The target is a tetratricopeptide repeat protein from Nitrospira.

Target sequence: MSVGSTGESVRPSPLPKEDWLVRLARLQALLTACPSDLLSRCELAALLETMDMYEEALIHWKVVIDLDANHLNAREGVVRCHQKTGLYPRSAG

Starting nanobody, numbered sequentially along the chain: QVQLVETGGGLVQPGGSLRLSCAASGFTFSSSNMGWARQVPGKGLEWVSYIGYSGRTRYQDSVKGRFTISRDNAKSTVYLQMNSLKPEDTAVYYCATLQRTPGFLLFRISWGQGTQVTVSS

Co-folded model of the target and the binder:
């Protein structure tokens, strides 16, 4: 049985422009209620990266890896954030 | 214990300029990310700008090119220079910092009390 929204579910429209403070508050509420929610934690880490908050993002990517050691997106996130946070020498050479 | 005190708000004509200051205490300022948000009448709270501990800056599209965020680690102070002000910039402006909570690996946003900016002819 079709659930009546098949055509609308494939529409590739942009997500609404939501303020990052609202997104941050929502994600932190979800993670307060369920600290092991890997999807929400990945979204939080990614949000923090888009705001150049790499030290904070790194904390959350590492939590994802603690819960799922083979999580590819989180491992890539750790690499990106290390490059940005001074565990990698800055290019001021 | 975190304290953030905004100053510099006021009434200014469209096209004018204003500089906000935020004096911070109760935490290690030089390793903290700082930012400004505003409560716009009828639109709720929205992010304006932030500056990382390394000096990297970001701006909401509506203020890019008009607003400049900066920090002075020696004075534990963050600034928001606002040029070419428009009536839609009228808001209460809040200084903010992102604080880690012990043992939870989540963050608390700590806010100042806010300073009113009114852009009106």

All structures and effects below were computed, and none was confirmed by experiment.

## Variant 1

Leu98→Tyr/Phe107→His, both in CDR3, was expected to hurt binding. In the parent, the best design so far, Leu98 lay against target Met53. Phe107 rested on target Leu48 and Glu56, with its backbone hydrogen-bonded to Gln28. The variant could not be placed reliably, so a poor fit of these more polar side chains is only an inference.

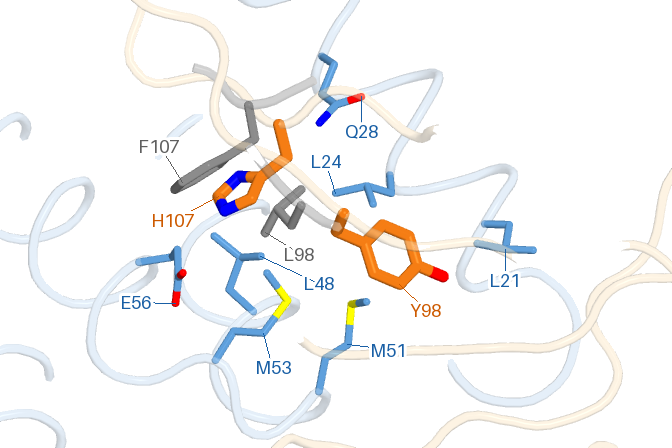
Leu98→Tyr/Phe107→His near target Gln28, Leu48, Met53 and Glu56, with old side chains gray, new ones orange and target residues blue. Here and below, any dashes link polar atoms that lie close in one sampled model; only those that persist from model to model count as bonds in the text.

## Variant 2

Tyr53→Phe/Phe107→His was expected to make little difference. In CDR2, Tyr53 had leaned on target Glu55, whereas phenylalanine only grazed Asp52. His107 kept the backbone bond to target Gln28 and the contact with Leu48, though not Glu56. Its tolerance here casts suspicion on Tyr98 in the previous pair.

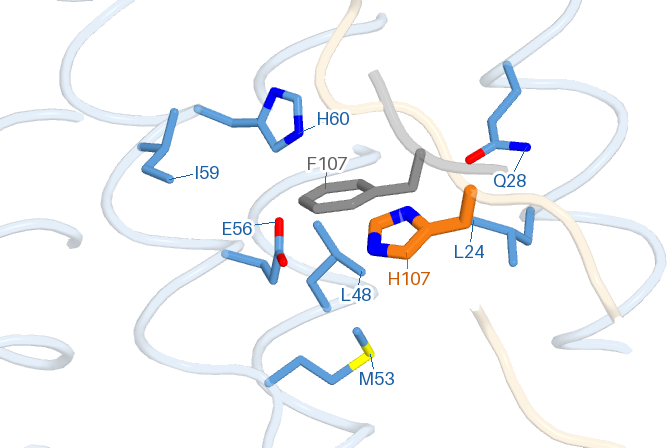
Phe107→His beside target Gln28, Leu48 and Glu56.

## Variant 3

Tyr50→Gln/Leu105→Arg was expected to hurt. Tyr50 of CDR2 had covered the target's Met51–Asp52–Met53 stretch and hydrogen-bonded to its backbone. Leu105 of CDR3 had touched target Ile59 and made a backbone bond to His60. Both changes may have weakened nonpolar packing, but no dependable arrangement emerged.

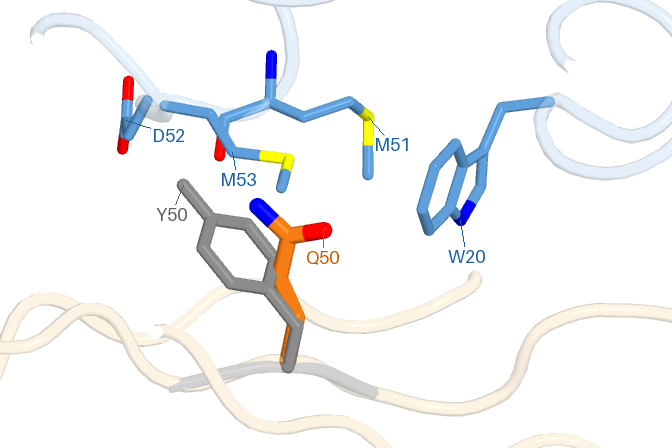
Tyr50→Gln laid onto the parent's pose, near target Trp20, Met51, Asp52 and Met53.

## Variant 4

With Ile109→Val in CDR3, predicted binding stayed about level. Isoleucine had reached target Leu24, while the shorter valine found no lasting partner. Contacts from binder Leu45 to target Leu21 and binder Tyr53 to target Glu55 also disappeared, suggesting that these contributed little.

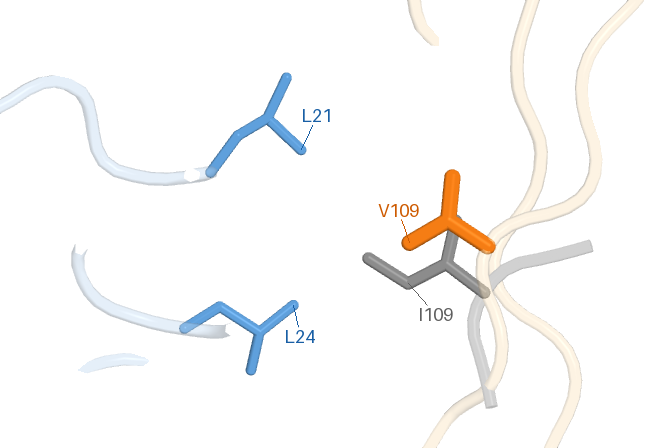
Ile109→Val near target Leu21 and Leu24.

## Variant 5

Asn33→Phe/Arg58→Glu was expected neither to help nor to hurt. In CDR1, Asn33 had touched target Met53 and hydrogen-bonded to Glu56. Phenylalanine traded that bond for a nonpolar patch formed by target Trp20, Met51 and Met53. In CDR2, Glu58 lost the arginine's bond to the backbone of target Thr50. A gain and a loss may have cancelled, and the starting design remained the parent.

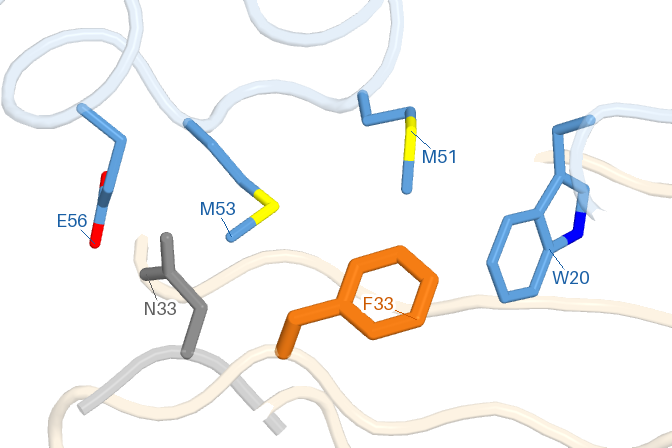
Asn33→Phe among target Trp20, Met51, Met53 and Glu56.

## Variant 6

The pair Leu105→Met/Phe107→Arg was expected to hurt, and its position on the target was uncertain. The original side chains had rested on target Ile59 and Leu48, respectively. Arginine could in principle pair with target Glu56, but burying its charge beside Leu48 may have been costly. The methionine's role could not be separated out.

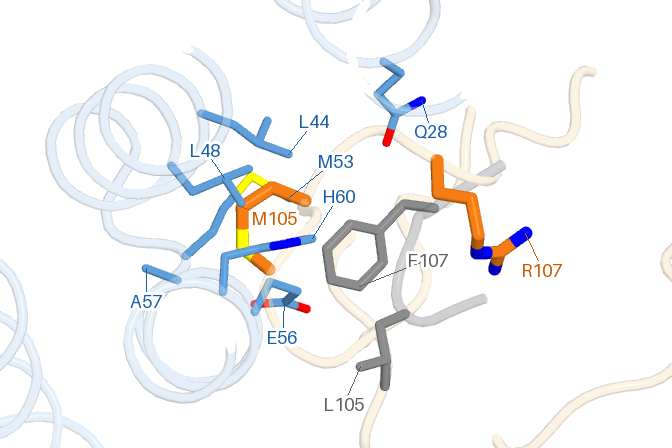
Leu105→Met/Phe107→Arg laid onto the parent's pose, near target Gln28, Leu48, Glu56 and His60.

## Variant 7

Tyr50→Asn/Leu98→Ile/Phe107→Ala was also expected to hurt. It removed the rings that had covered target Met51 and Leu48 and reshaped the side chain next to Met53. Together these changes may have stripped away too much packing, although the model offered no trustworthy complex to inspect.

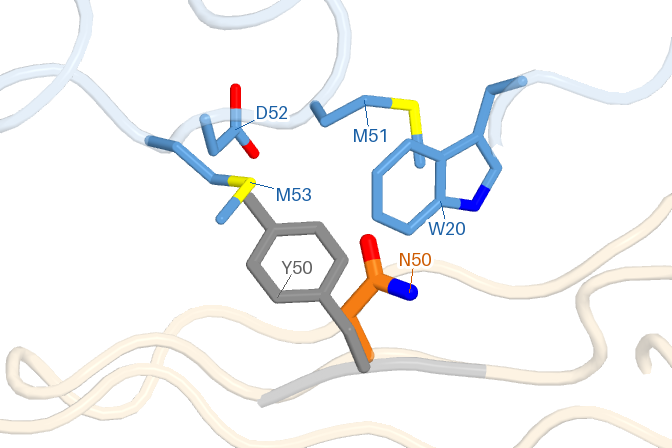
Tyr50→Asn laid onto the parent's pose, beside target Trp20, Met51, Asp52 and Met53.

## Variant 8

For Leu98→Lys/Phe107→Tyr, the expected effect was harmful. Lysine brought a charge where leucine had met the nonpolar target Met53, and tyrosine added a hydroxyl to the ring that had met Leu48. Either could have been disruptive, and the binding geometry was too doubtful to say which.

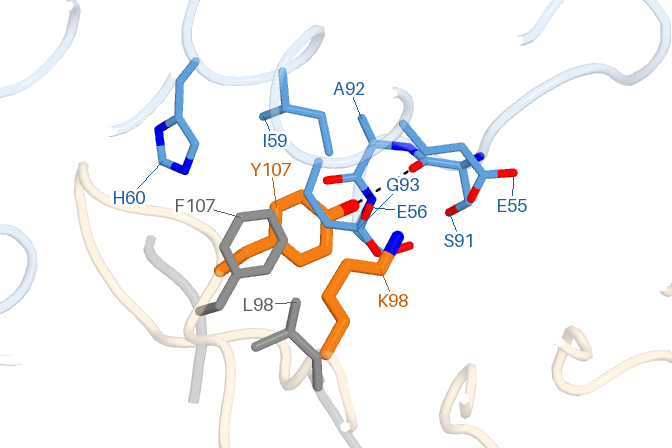
Leu98→Lys/Phe107→Tyr with target Glu55, Glu56, Ile59 and His60.

## Variant 9

Tyr50→Asn/Tyr53→Arg was expected to leave binding much as it was. Asn50 only brushed target Trp20 and Met51, giving up the tyrosine's packing and hydrogen bonds. Arg53 turned simple contact with target Glu55 into a salt bridge, which may have compensated. Tyr50 was therefore not indispensable, at least in this combination.

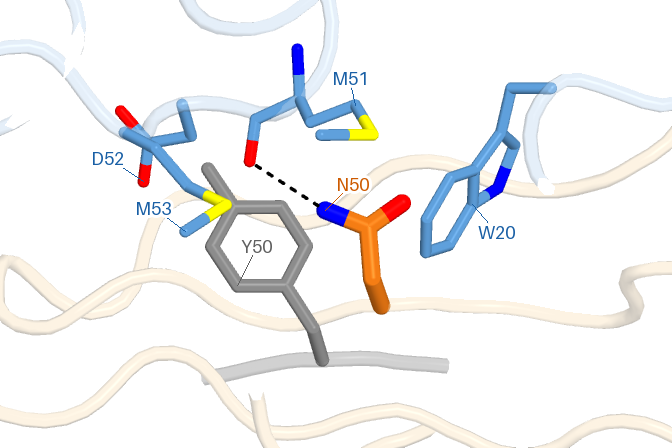
Tyr50→Asn next to target Trp20, Met51, Asp52 and Met53.

## Variant 10

Leu98→His/Leu106→Trp was expected to hurt. These CDR3 leucines had touched target Met53 and Leu31, respectively. Histidine may have been too polar or tryptophan too bulky, but the model did not settle on a credible placement. The starting design was still the parent.

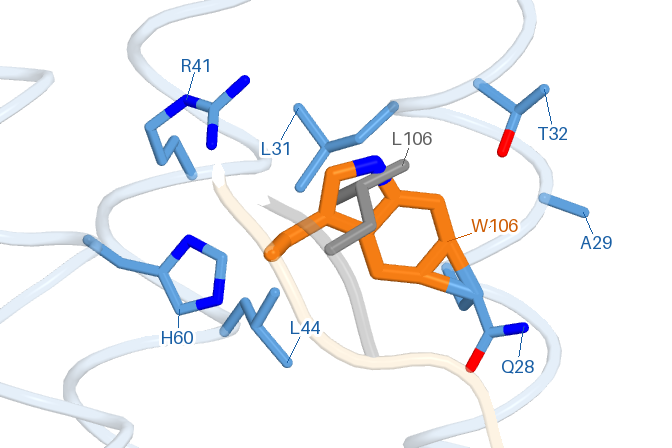
Leu106→Trp near target Gln28, Leu31, Leu44 and His60.

## Variant 11

Asn33→Phe/Arg56→Asn was expected to help, and it became the parent. Phe33 again covered target Trp20, Met51 and Met53. In CDR2, Arg56 had lain against target Tyr54, close to the like charge of Lys84. Neutral Asn56 instead hydrogen-bonded to target Asp52 and the Met51 backbone.

The binder shifted, letting its Arg58 form a salt bridge with target Asp52 and its Tyr53 bond to target Glu56. Since Phe33 had brought no net gain alongside Glu58, the benefit plausibly involved relieving repulsion at position 56, keeping Arg58, or both.

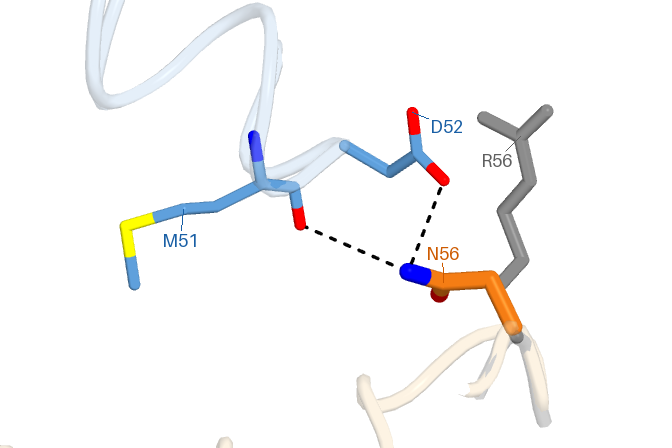
Arg56→Asn beside target Met51 and Asp52, with the old binder laid onto the new pose.

## Variant 12

Phe33→Arg/Asn56→Lys was expected to hurt relative to the new parent. It placed a charge where phenylalanine had covered target Trp20 and the methionines, and restored a positive residue where asparagine had bonded to target Asp52. Both are plausible liabilities, though the predicted complex was too uncertain to confirm either.

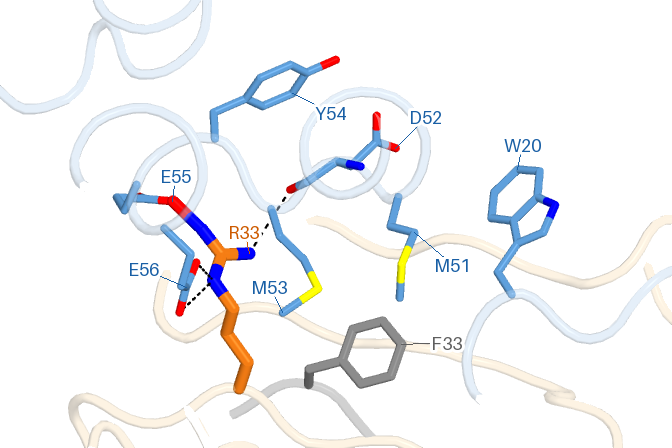
Phe33→Arg near target Trp20, Met51, Met53 and Glu56.

## Variant 13

Ser54→Leu/Leu106→Phe/Phe107→Leu was expected to help and was carried forward. Ser54 in CDR2 had lacked a consistent partner, but leucine reached target Tyr54 and Tyr88. Phe106 retained contact with target Gln28 and Leu31 and extended to Leu44 and His60. The smaller Leu107 let go of target Leu48 and Glu56 while keeping Met53 and the backbone bond to Gln28.

As the binder moved, its Arg100 paired with target Glu55 and its Leu105 left target Ile59. Broader nonpolar packing may explain the gain, but no single change can be credited.

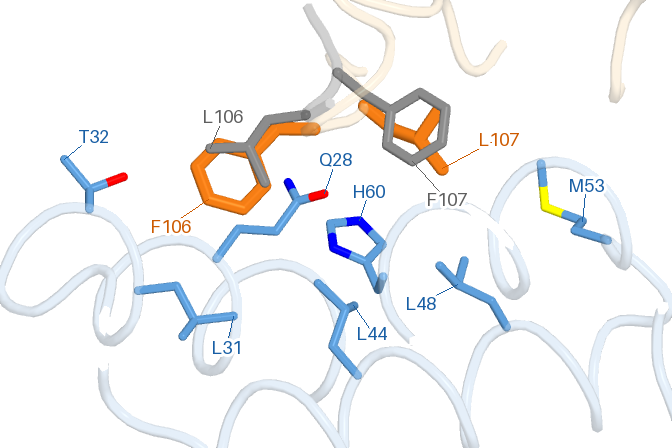
Leu106→Phe/Phe107→Leu among target Gln28, Leu31, Leu44, Leu48, Met53 and His60.

## Variant 14

Phe33→Tyr/Phe104→Met/Phe106→Glu was expected to hurt. Tyr33 preserved the contacts with target Trp20, Met51 and Met53. In CDR3, Met104 lost the phenylalanine's contact with target Ile59, and Glu106 merely skimmed Gln28, abandoning Leu31, Leu44 and His60. The binder shifted too. Replacing a well-packed ring with a charge at 106 seems the likeliest cause, though it was not tested alone.

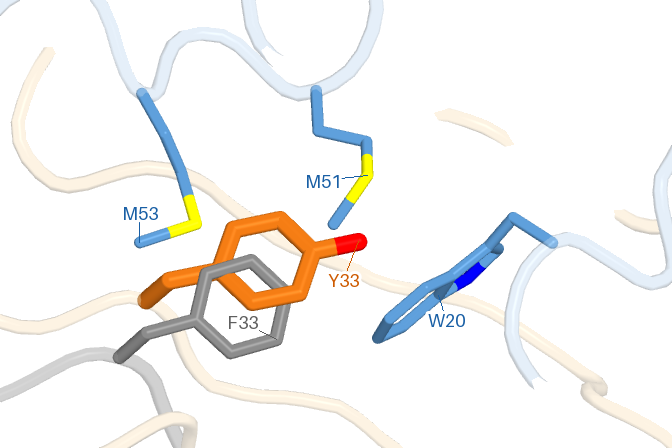
Phe33→Tyr against target Trp20, Met51 and Met53.

## Variant 15

On its own, Phe104→Ser was expected to help, giving a new parent. Serine made no persistent contact where phenylalanine had touched target Ile59, but the binder repositioned and its Leu105 returned to that residue. Binder Tyr53 lost target Met53 and Glu56, and binder Arg100 lost its salt bridge to target Glu55. The contacts do not readily explain the gain; perhaps a small side chain let CDR3 settle better.

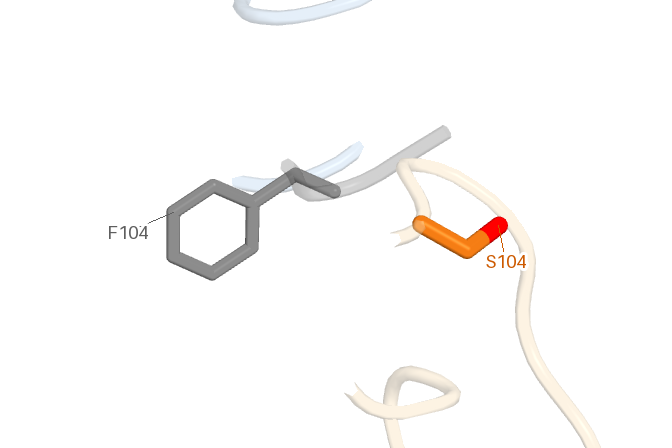
Phe104→Ser with the old binder laid onto the new pose and no target residue near enough to draw.

## Variant 16

Gly52→Ser/Tyr53→Lys, both in CDR2, was expected to help and was kept. The old residues had been only loosely engaged. Ser52 now hydrogen-bonded to target Asp52, while Lys53 formed a salt bridge with target Glu56 and lay against Tyr88. Binder Leu54 moved from target Tyr54 to Asp52. A hydrogen-bond donor and a positive charge probably suited this acidic surface, although their contributions were not separated.

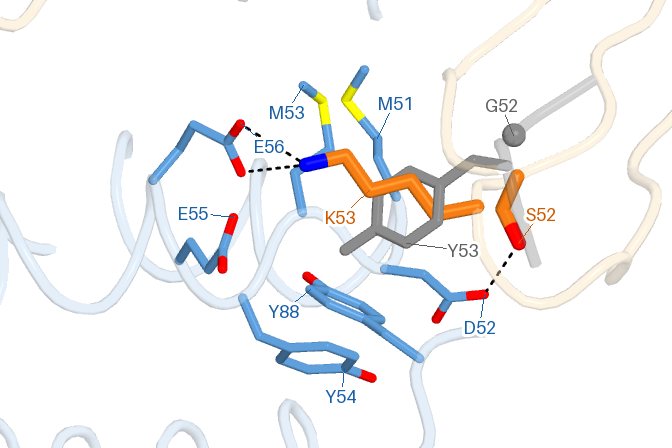
Gly52→Ser/Tyr53→Lys near target Asp52, Glu55, Glu56 and Tyr88.

## What the predictions favor

Variant 16 was the best design overall, with a confidently modelled interface and far better predicted binding than the start. It carried Asn33→Phe/Gly52→Ser/Tyr53→Lys/Ser54→Leu/Arg56→Asn/Phe104→Ser/Leu106→Phe/Phe107→Leu.

Final sequence: QVQLVETGGGLVQPGGSLRLSCAASGFTFSSSFMGWARQVPGKGLEWVSYISKLGNTRYQDSVKGRFTISRDNAKSTVYLQMNSLKPEDTAVYYCATLQRTPGSLFLRISWGQGTQVTVSS

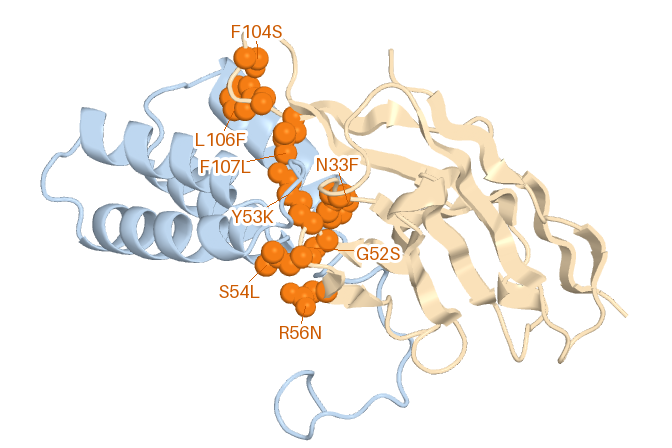
The final complex, with the target pale blue, the binder pale orange and side chains that differ from the start shown as orange spheres.

The predictions favored nonpolar cover for two regions of the target. Around Trp20, Leu21, Leu24, Met51 and Met53, the binder supplied an aromatic ring at 33, supported by Tyr50, Leu98, Leu107, Ile109 and framework Leu45, Trp47 and Trp111. On the helices, binder Phe106 spanned target Gln28, Leu31, Leu44 and His60, while Leu105 covered target Ile59. The backbones of binder residues 105 and 107 bonded to target His60 and Gln28, respectively, and neighboring position 104 did better with serine than phenylalanine.

The target's acidic stretch favored polar partners in CDR2: neutral donors at 52 and 56 for Asp52, and lysine at 53 for Glu56, with binder Leu54 against target Tyr88.

The predictions argued against charges at the binder's packing positions 33, 105, 106 and 107, a positive residue at 56, and replacing Leu98. Each of those changes came with others, so these cautions remain inferences.